# Mutating a minibinder against a Nocardioidaceae carbohydrate-binding module

The target is the glycosyl hydrolase family 98 putative carbohydrate-binding module domain-containing protein from Nocardioidaceae.

Target sequence: MKILTAGPSALLLTAALTLATPAVATTAPTTTPTTPQTASTADRATDRAAATAITIAARSTVVQRGKKVVVTGTVTSKRITKVTLQQKRSGTAWKSQATVAVRADGSFKVKDKTTTAVVRKYRVVSATGPRKKSAKVTVGVYDWQDLTKLKARTSMGWGPQKTVQVNGTAYGPAFASYNWGPTAPLIDFNVNRSCISLRARFGLSDNSDATARATISVVSDGTAVYSKSFGLTESELVTVPLSSPFRVGITSTVENPGNVTPVPNAIAVAADPEIYCTSAK

Starting binder: MIKKFTFEDEYYKLEVEINLSSKKKDEGHYLKIKQEKKKGGSYPNLSIDANDQTLEELITVLKAAIERVPDSFKEPLKEILKWLEEAEKE

The predicted pose of the binder on its target:
């Protein structure tokens, strides 16, 4: 909730971000599980009674919609020669997705092509032989969404634009900012921990003054997770990891080191802004 | 409670809408401000849409808006600000 306190004010931007190195972009790397995820801790207690029969792991617990969830595992009984992958979403029954043969060494690999960006659980059950089932694994299926189509929580000094020009190139849709007094402009969104990345081209609109500079920041639950200064013609296409925030926002600060009057007009933009999210249902 | 205000002079029209949610909730308040330029005005259009706010956040937003409006609108907005500040105390 740090965005809710002085977060939209200049304090959030100036206190932390202007002195921080871009090493914030090297904060916790994208949280790809570095190893296949085994059954959860709660499921492991139940699974120990059953784990000698069927053991599973998901290759990844973060999967882009349209790609396949890959589940691998082993069976101990030679009598189980086929297994069936089952999927369950919140509020639904288990649904069988695929049946595959178990290899001679007891191993199997089975896939589920995803069509919806929804969190789901998977398990594997025997299709032959003794009736056995594995523990469950949870997989999040994510998709990129156009941030300009989401309802903003706060839209103050940033607003949607159909098109912006950056260094002679047209981009759209976009958000664009304009100068504010001492209060930093902000656009933010309630995302309820369902989103893990934001991507956009950040820079200045060609309508900015020739000497204009602005710092543009992405704020995840009150913490700047990206911050960079841009002058006219400068831009950067970036994917910013988020720490599963309740709120994510974009804010900016116009730089005026020469204390000129009027302050140079710096129109910060976020072009083609997208957010990578799943849902519980 | 929803309150709506409209102010207008020769060059601009300013609309303000405030919705204060239940006093038992810290968040859920909103403030919308829209200023449209008529012919001859030198100030640009202004649009603020702040949803799911605390009263403290609404006060901050309104203070920012006061800095961005013509002088003729500053006193009316300051009266609204006083009202919000009194509401925050209770």
């Amino acid at each position: 909730m740090k965005i809710l306190t002085a977060g939209p004010s200049a304090l959030l931007l100036t206190a932390a971000l202007t002195l921080a190195t871009p090493a914030v972009a090297t904060t916790a790397p994208t949280t790809t599980p570095t190893t296949p995820q085994t059954a959860s801790t709660a499921d492991r207690a139940t699974d120990r009674a059953a784990a000698t029969a069927i053991t599973i792991a998901a290759r990844s617990t973060v999967v882009q919609r349209g790609k396949k969830v890959v589940v691998t595992g082993t069976v101990t009984s030679k009598r189980i020669t086929k297994v069936t992958l089952q999927q369950k979403r919140s509020g639904t029954a288990w649904k069988s997705q695929a049946t595959v043969a178990v290899r001679a060494d007891g191993s199997f690999k089975v896939k589920d092509k995803t069509t919806t960006a929804v969190v789901r659980k998977y398990r594997v059950v025997s299709a032959t032989g003794p009736r056995k089932k594995s523990a469950k694994v949870t997989v999040g299926v994510y998709d990129w969404q156009d941030l300009t189509k989401l309802k903003a929580r706060t839209s103050m000094g940033w607003g949607p634009q159909k098109t912006v020009q950056v260094n002679g190139t047209a981009y759209g849709p976009a958000f664009a900012s304009y100068n504010w007094g001492p209060t930093a402009p902000l656009i933010d969104f309630n995302v309820n921990r369902s989103c893990i990345s934001l991507r956009a081209r950040f820079g200045l609109s060609d309508n900015s003054d020739a000497t204009a500079r602005a710092t543009i920041s992405v704020v995840s639950d009150g913490t700047a997770v990206y911050s960079k200064s841009f002058g006219l013609t400068e831009s950067e296409l970036v994917t910013v990891p988020l720490s599963s925030p309740f709120r994510v926002g974009i804010t900016s600060t116009v730089e005026n080191p020469g204390n000129v009057t009027p302050v140079p007009n710096a129109i910060a933009v976020a072009a083609d802004p997208e957010i990578y999210c799943t849902s519980a249902k | 409670m929803i309150k709506k205000f409209t102010f207008e002079d020769e060059y601009y029209k300013l609309e303000v809408e405030i919705n204060l949610s239940s006093k038992k909730k810290d968040e859920g308040h909103y403030l919308k401000i829209k200023q449209e330029k008529k012919k001859g005005g030198s100030y640009p259009n202004l649009s603020i849409d702040a949803n799911d706010q605390t009263l403290e956040e609404l006060i901050t937003v309104l203070k920012a808006a006061i800095e961005r409006v013509p002088d003729s609108f500053k006193e009316p907005l300051k009266e609204i600000l006083k009202w919000l500040e009194e509401a925050e105390k209770e």

Every structure and outcome here reflects a computer prediction of the interface, not an experiment.

## Round 1: E57N, E67Q

Problem: What happens when two glutamates in the binder's first helix become neutral amides?

Solution: The variant ranks far lower, with no reliable placement on the target. In the parent sequence, E57 forms a salt bridge with target R153, and E67 rests against target P182. Asparagine is shorter and uncharged, so losing that bridge is a plausible cause, though E67Q may contribute.

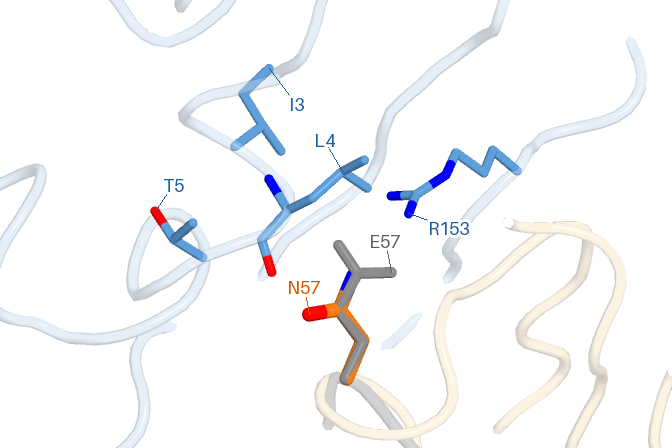
E57N near target R153, with the old side chain gray, the new one orange and target residues blue. Throughout, dashed lines are the polar contacts of just the one model drawn; the discussion ignores those that don't recur across predictions.

## Round 2: E27K, I48L, Q53L

Problem: How does the binder fare with a lysine in a loop and two leucines in its fourth strand?

Solution: It ranks far lower and lacks a dependable pose. E27K puts a positive charge where a salt bridge to target R247 was. Q53L removes the amide that hydrogen-bonds to target T154, and I48L reshapes the side chain touching target M156 and W180. Any could be responsible.

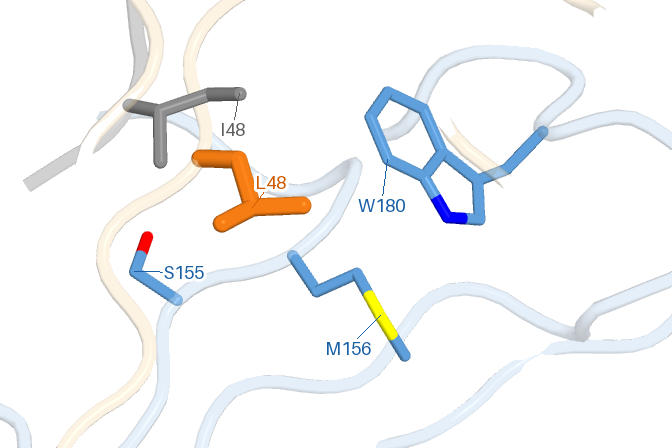
I48L beside target S155, M156 and W180.

## Round 3: Q53L, E67A, R68N

Problem: What follows from pairing Q53L with shorter side chains at helix positions 67 and 68?

Solution: The ranking is much lower. L53 cannot hydrogen-bond to target T154, and A67 leaves target P182. N68 still meets target W180 but loses arginine's bond to the target N179 backbone. The binder moves, gaining contacts through A50 and N51 while losing E27's salt bridge.

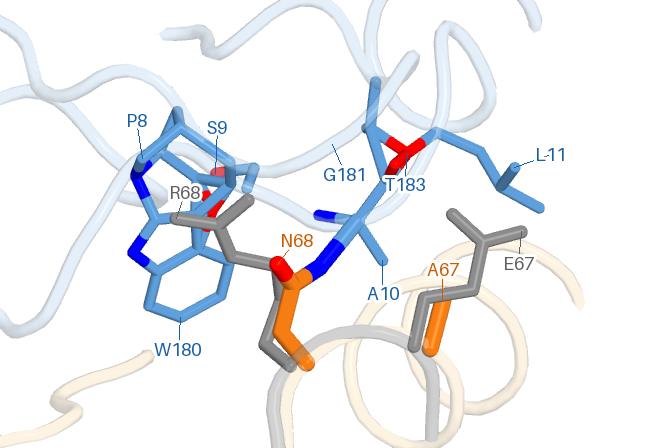
R68N and E67A with target W180, G181 and T183.

## Round 4: A50E, E57K, E67K

Problem: What comes of adding an acid to the strand and reversing two helix charges?

Solution: This version ranks far lower, and its placement is uncertain. K57 would face target R153 with a like charge, probably turning attraction into repulsion. E50 adds bulk where alanine only grazes target R153 and T154, and K67 alters the contact with target P182.

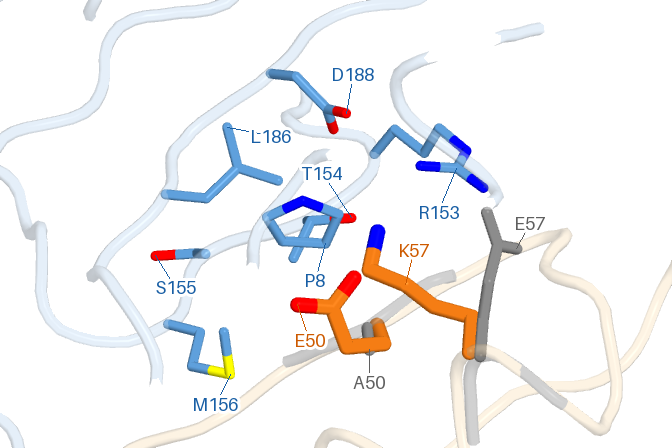
E57K and A50E near target R153, T154 and S155.

## Round 5: A50R, E57T, A64M

Problem: How do two enlarged alanines and a threonine at 57 compare with the parent sequence?

Solution: They rank far lower, yielding no trustworthy complex. Threonine cannot replace E57's salt bridge to target R153. R50 brings positive charge near that same arginine, and M64 may crowd target T183, which alanine already touches.

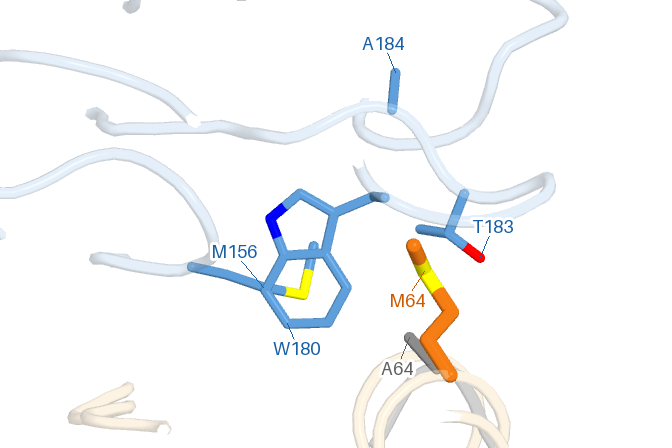
A64M among target M156, W180 and T183.

## Round 6: L46M, E57S

Problem: What is the effect of methionine in the strand and serine in the helix?

Solution: A far lower rank results, without a credible pose. L46M keeps a hydrophobic residue at the position contacting target W180. E57S seems the likelier culprit, since serine, like every other replacement tried there, lacks the negative charge that pairs with target R153.

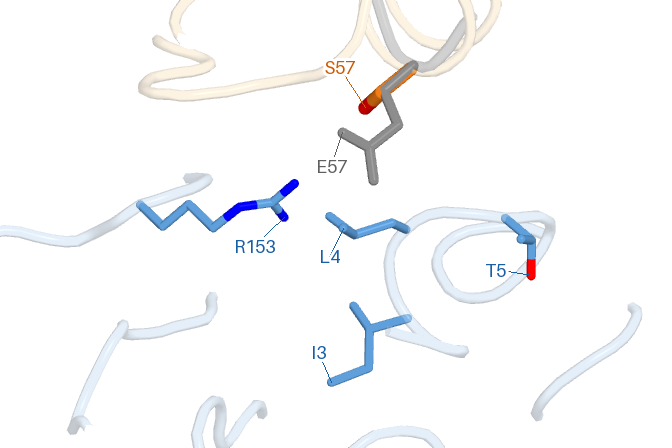
E57S near target I3, L4 and R153.

## Round 7: D52A, E67R

Problem: How does the design respond to replacing one acid in the strand and another in the helix?

Solution: It ranks much lower and cannot be placed with confidence. D52 hydrogen-bonds to target N190 and forms a salt bridge with target R247, and alanine's methyl group can do neither. E67R also reverses the charge beside target P182, so the blame cannot be divided.

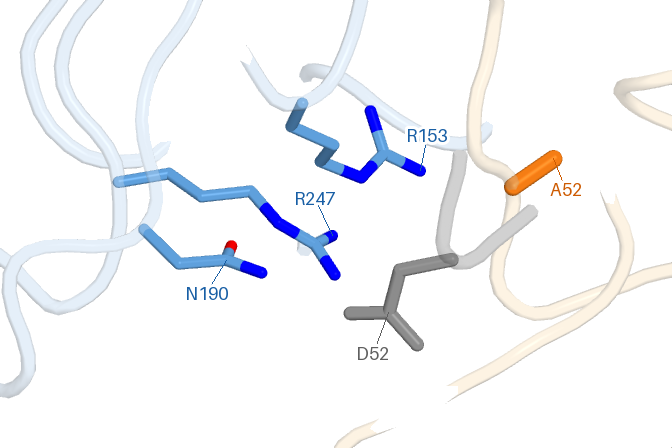
D52A with target R153, N190 and R247.

## Round 8: L46V, N51Q

Problem: What do two conservative strand mutations do?

Solution: The pair ranks about level with the parent sequence, which stays. Although the binder sits differently, V46 still touches target W180. Q51 loses asparagine's other contacts with target A152 and R153 but keeps the backbone-to-backbone hydrogen bond to R153, which may be what matters most.

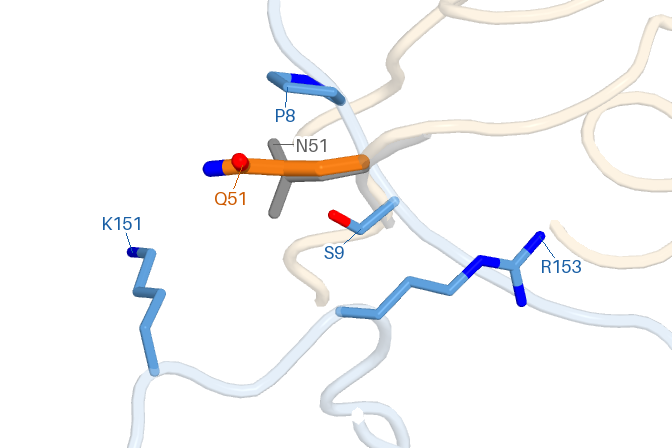
N51Q near target K151 and R153.

## Round 9: N45P, A65G

Problem: Where does a loop proline combined with a helix glycine leave the design?

Solution: It ranks higher and becomes the parent sequence. Neither position consistently touches the target, before or after, so direct contacts do not explain the gain. Proline might stiffen the loop leading into the fourth strand. The binder resettles and loses E27's salt bridge to target R247, suggesting that this bridge is dispensable.

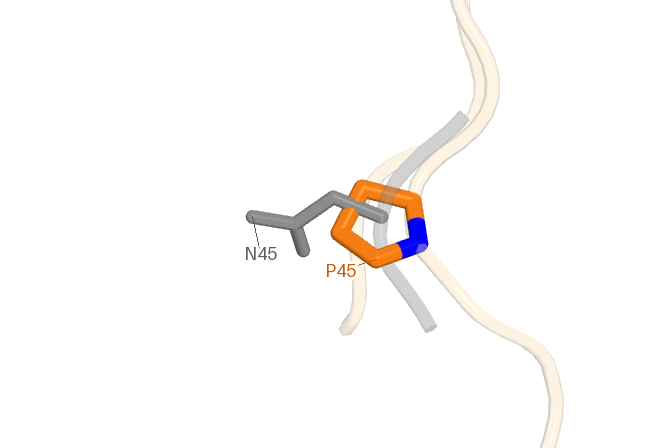
N45P, with no target residue close enough to show.

## Round 10: A50W, A64T

Problem: What happens when a strand alanine and a helix alanine both grow?

Solution: The design ranks far lower, with no convincing pose. A50 lies at the edge of target R153 and T154, while A64 nestles against target M156 and T183. A large indole or a branched threonine may not fit these spaces.

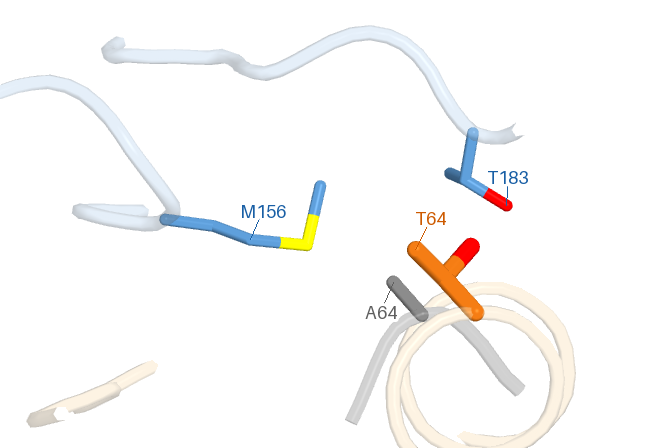
A64T beside target M156 and T183.

## Round 11: S47F, V61F

Problem: How do new phenylalanines in the strand and helix perform?

Solution: They rank far lower. Position 47 trades a faint touch on target S155 for a backbone hydrogen bond to target T14. F61 keeps valine's contact with target M156 and adds T154, but the binder moves and E67 leaves target P182. The rings may be displacing it.

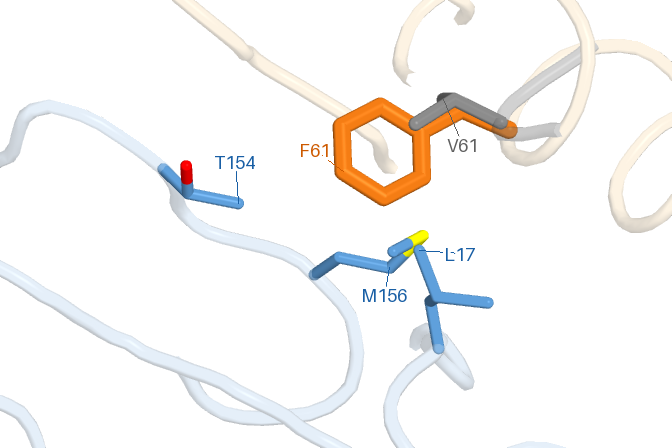
V61F with target L17, T154 and M156.

## Round 12: Y43I, D49E, R68S

Problem: What results from changing one residue each in the loop, strand and helix?

Solution: The result ranks lower, with a shifted pose. Position 43 remains without a lasting contact, and E49 keeps the backbone pairing with target S155. The clearest loss is at 68, where arginine lies against target W180 and hydrogen-bonds to the W180 and T183 backbones, while serine merely brushes W180.

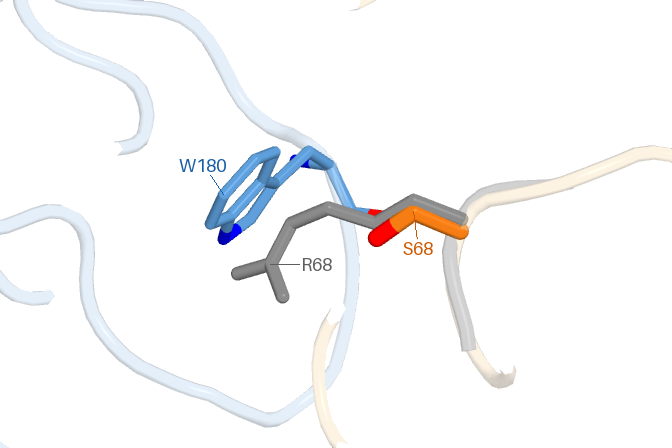
R68S near target W180.

## Round 13: Y43W, I48F, N51W

Problem: What do three larger aromatic side chains do in the loop and strand?

Solution: Together they rank higher, giving a new parent sequence. Unlike tyrosine, W43 reaches target M1, K2 and I3, hydrogen-bonding to K2's backbone. F48 extends isoleucine's contact with target M156 to G157. W51 keeps the backbone pairing with target R153, lies against K151 and R153, and bonds to A152's backbone.

As the binder adjusts, A50 meets target T154 and E67 meets target G181. Broad rings suit methionine and the long hydrocarbon stems of lysine and arginine, which may explain the gain, but no single mutation can be credited.

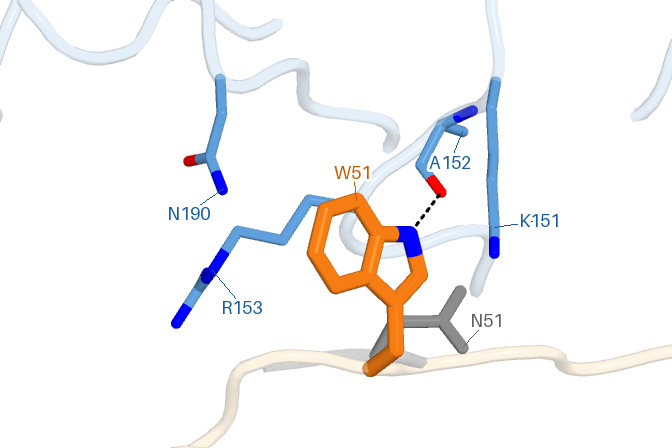
N51W with target K151, A152, R153 and N190.

## Round 14: D49A, V61F, R68Q

Problem: How does V61F fare alongside two mutations that remove charges?

Solution: The combination ranks far lower, and no firm pose emerges. D49 pairs with target S155 through its backbone, which alanine could in principle also do. F61 may crowd target M156, and Q68 lacks the reach of the arginine that spans target W180 and T183.

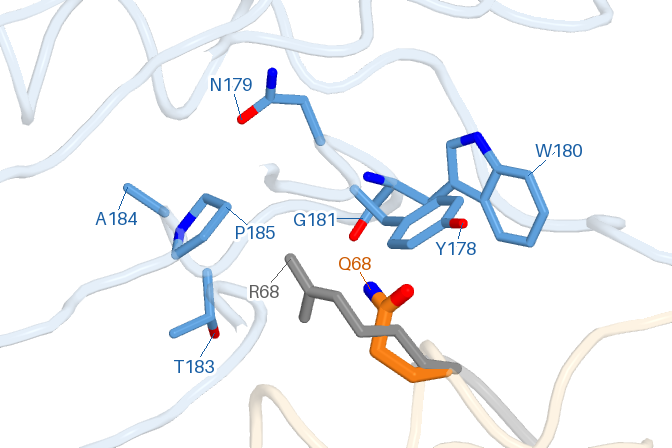
R68Q near target Y178, W180 and T183.

## Round 15: W43I, T60A, A64I

Problem: What follows from isoleucines at 43 and 64 and an alanine at 60?

Solution: The rank is far lower, and the binder sits in another pose. I43 loses tryptophan's hold on target M1, K2 and I3, while A60 gives up threonine's marginal contacts. I64 still touches target M156 and T183, but its bulk may push the helix aside.

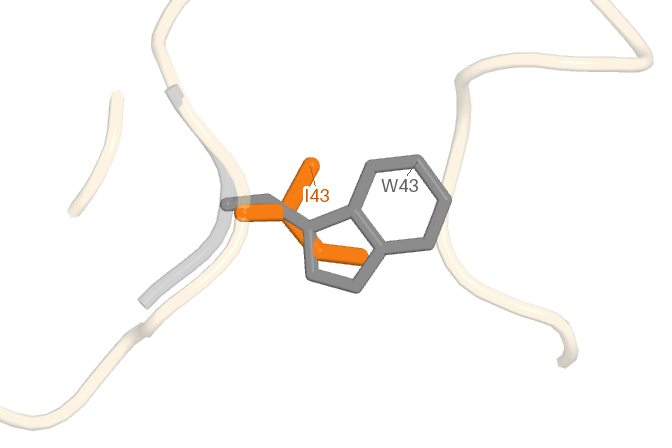
W43I, with no target residue near enough to appear.

## Round 16: W51Y, K63T, R68V

Problem: How does the binder do with tyrosine in the strand and two branched helix residues?

Solution: Its rank is essentially unchanged, so the parent sequence is kept. The pose moves, but Y51 covers target K151, A152 and R153 and preserves the backbone pairing. T63, like lysine, only skims target T183. V68 loses the bond to T183 and most contact with target W180, so arginine appears not to be essential here.

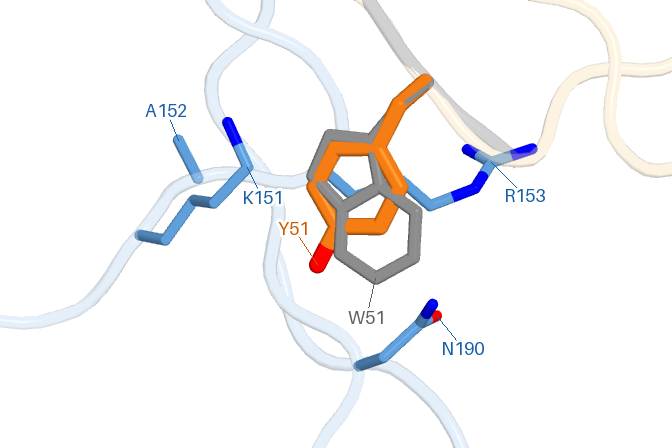
W51Y with target K151, A152, R153 and N190.

## Round 17: Q53L, V61F

Problem: What happens when Q53L and V61F are combined?

Solution: They rank far lower. L53 loses the hydrogen bond to target T154, while F61 stays against target M156. The binder slips: L46 and D52 gain contacts, but P44 leaves target W180, F48 leaves target G157, and D49's backbone pairing with target S155 breaks. Either mutation could be unsettling the strand.

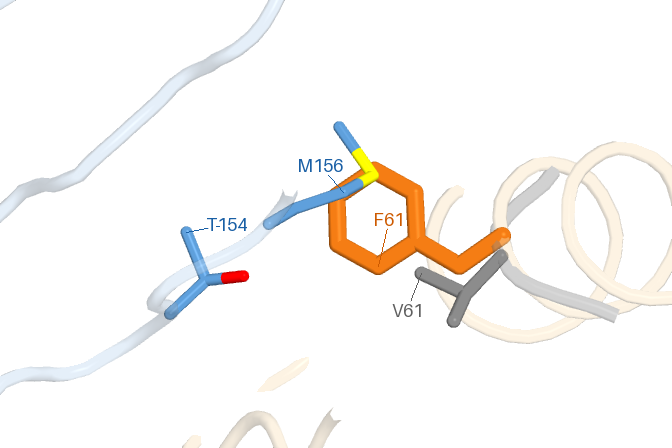
V61F beside target T154 and M156.

## What the target wants from a binder

The best design comes from round 13 and carries Y43W, N45P, I48F, N51W and A65G. It ranks higher than the start, with a confidently predicted interface.

Final binder: MIKKFTFEDEYYKLEVEINLSSKKKDEGHYLKIKQEKKKGGSWPPLSFDAWDQTLEELITVLKAGIERVPDSFKEPLKEILKWLEEAEKE

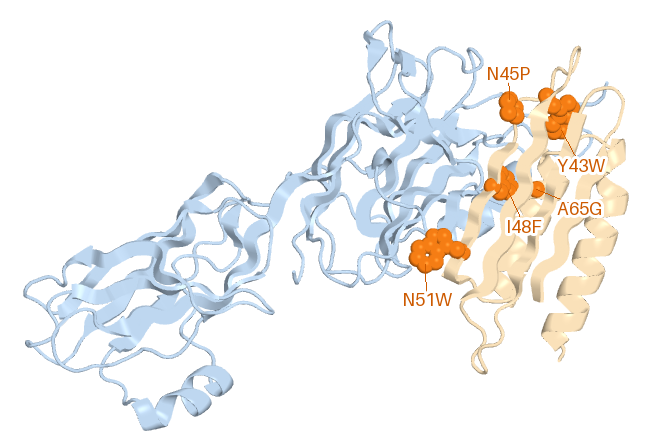
The final complex, with the target pale blue, the binder pale orange and side chains that differ from the start as orange spheres.

The predictions favor a binder strand that pairs with the backbone of target R153 and S155 through positions 51 and 49. Beside it, they favor acids facing the target's arginines, D52 for R247 and E57 for R153, and Q53's amide for target T154.

Aromatics are favored as a group: W43 against the target's first residues, F48 against target M156, and tryptophan or tyrosine at 51 over target K151 and R153. Along the helix, compact V61 and A64 suit target M156, while E67 contacts target G181 to T183. R68 lies against target W180, though one valine variant holds level.

The predictions argue against removing the acids at 52, 57 or 67, placing leucine at 53, or enlarging 50, 61 or 64. Each of these changes comes with other mutations, so its individual cost remains an inference.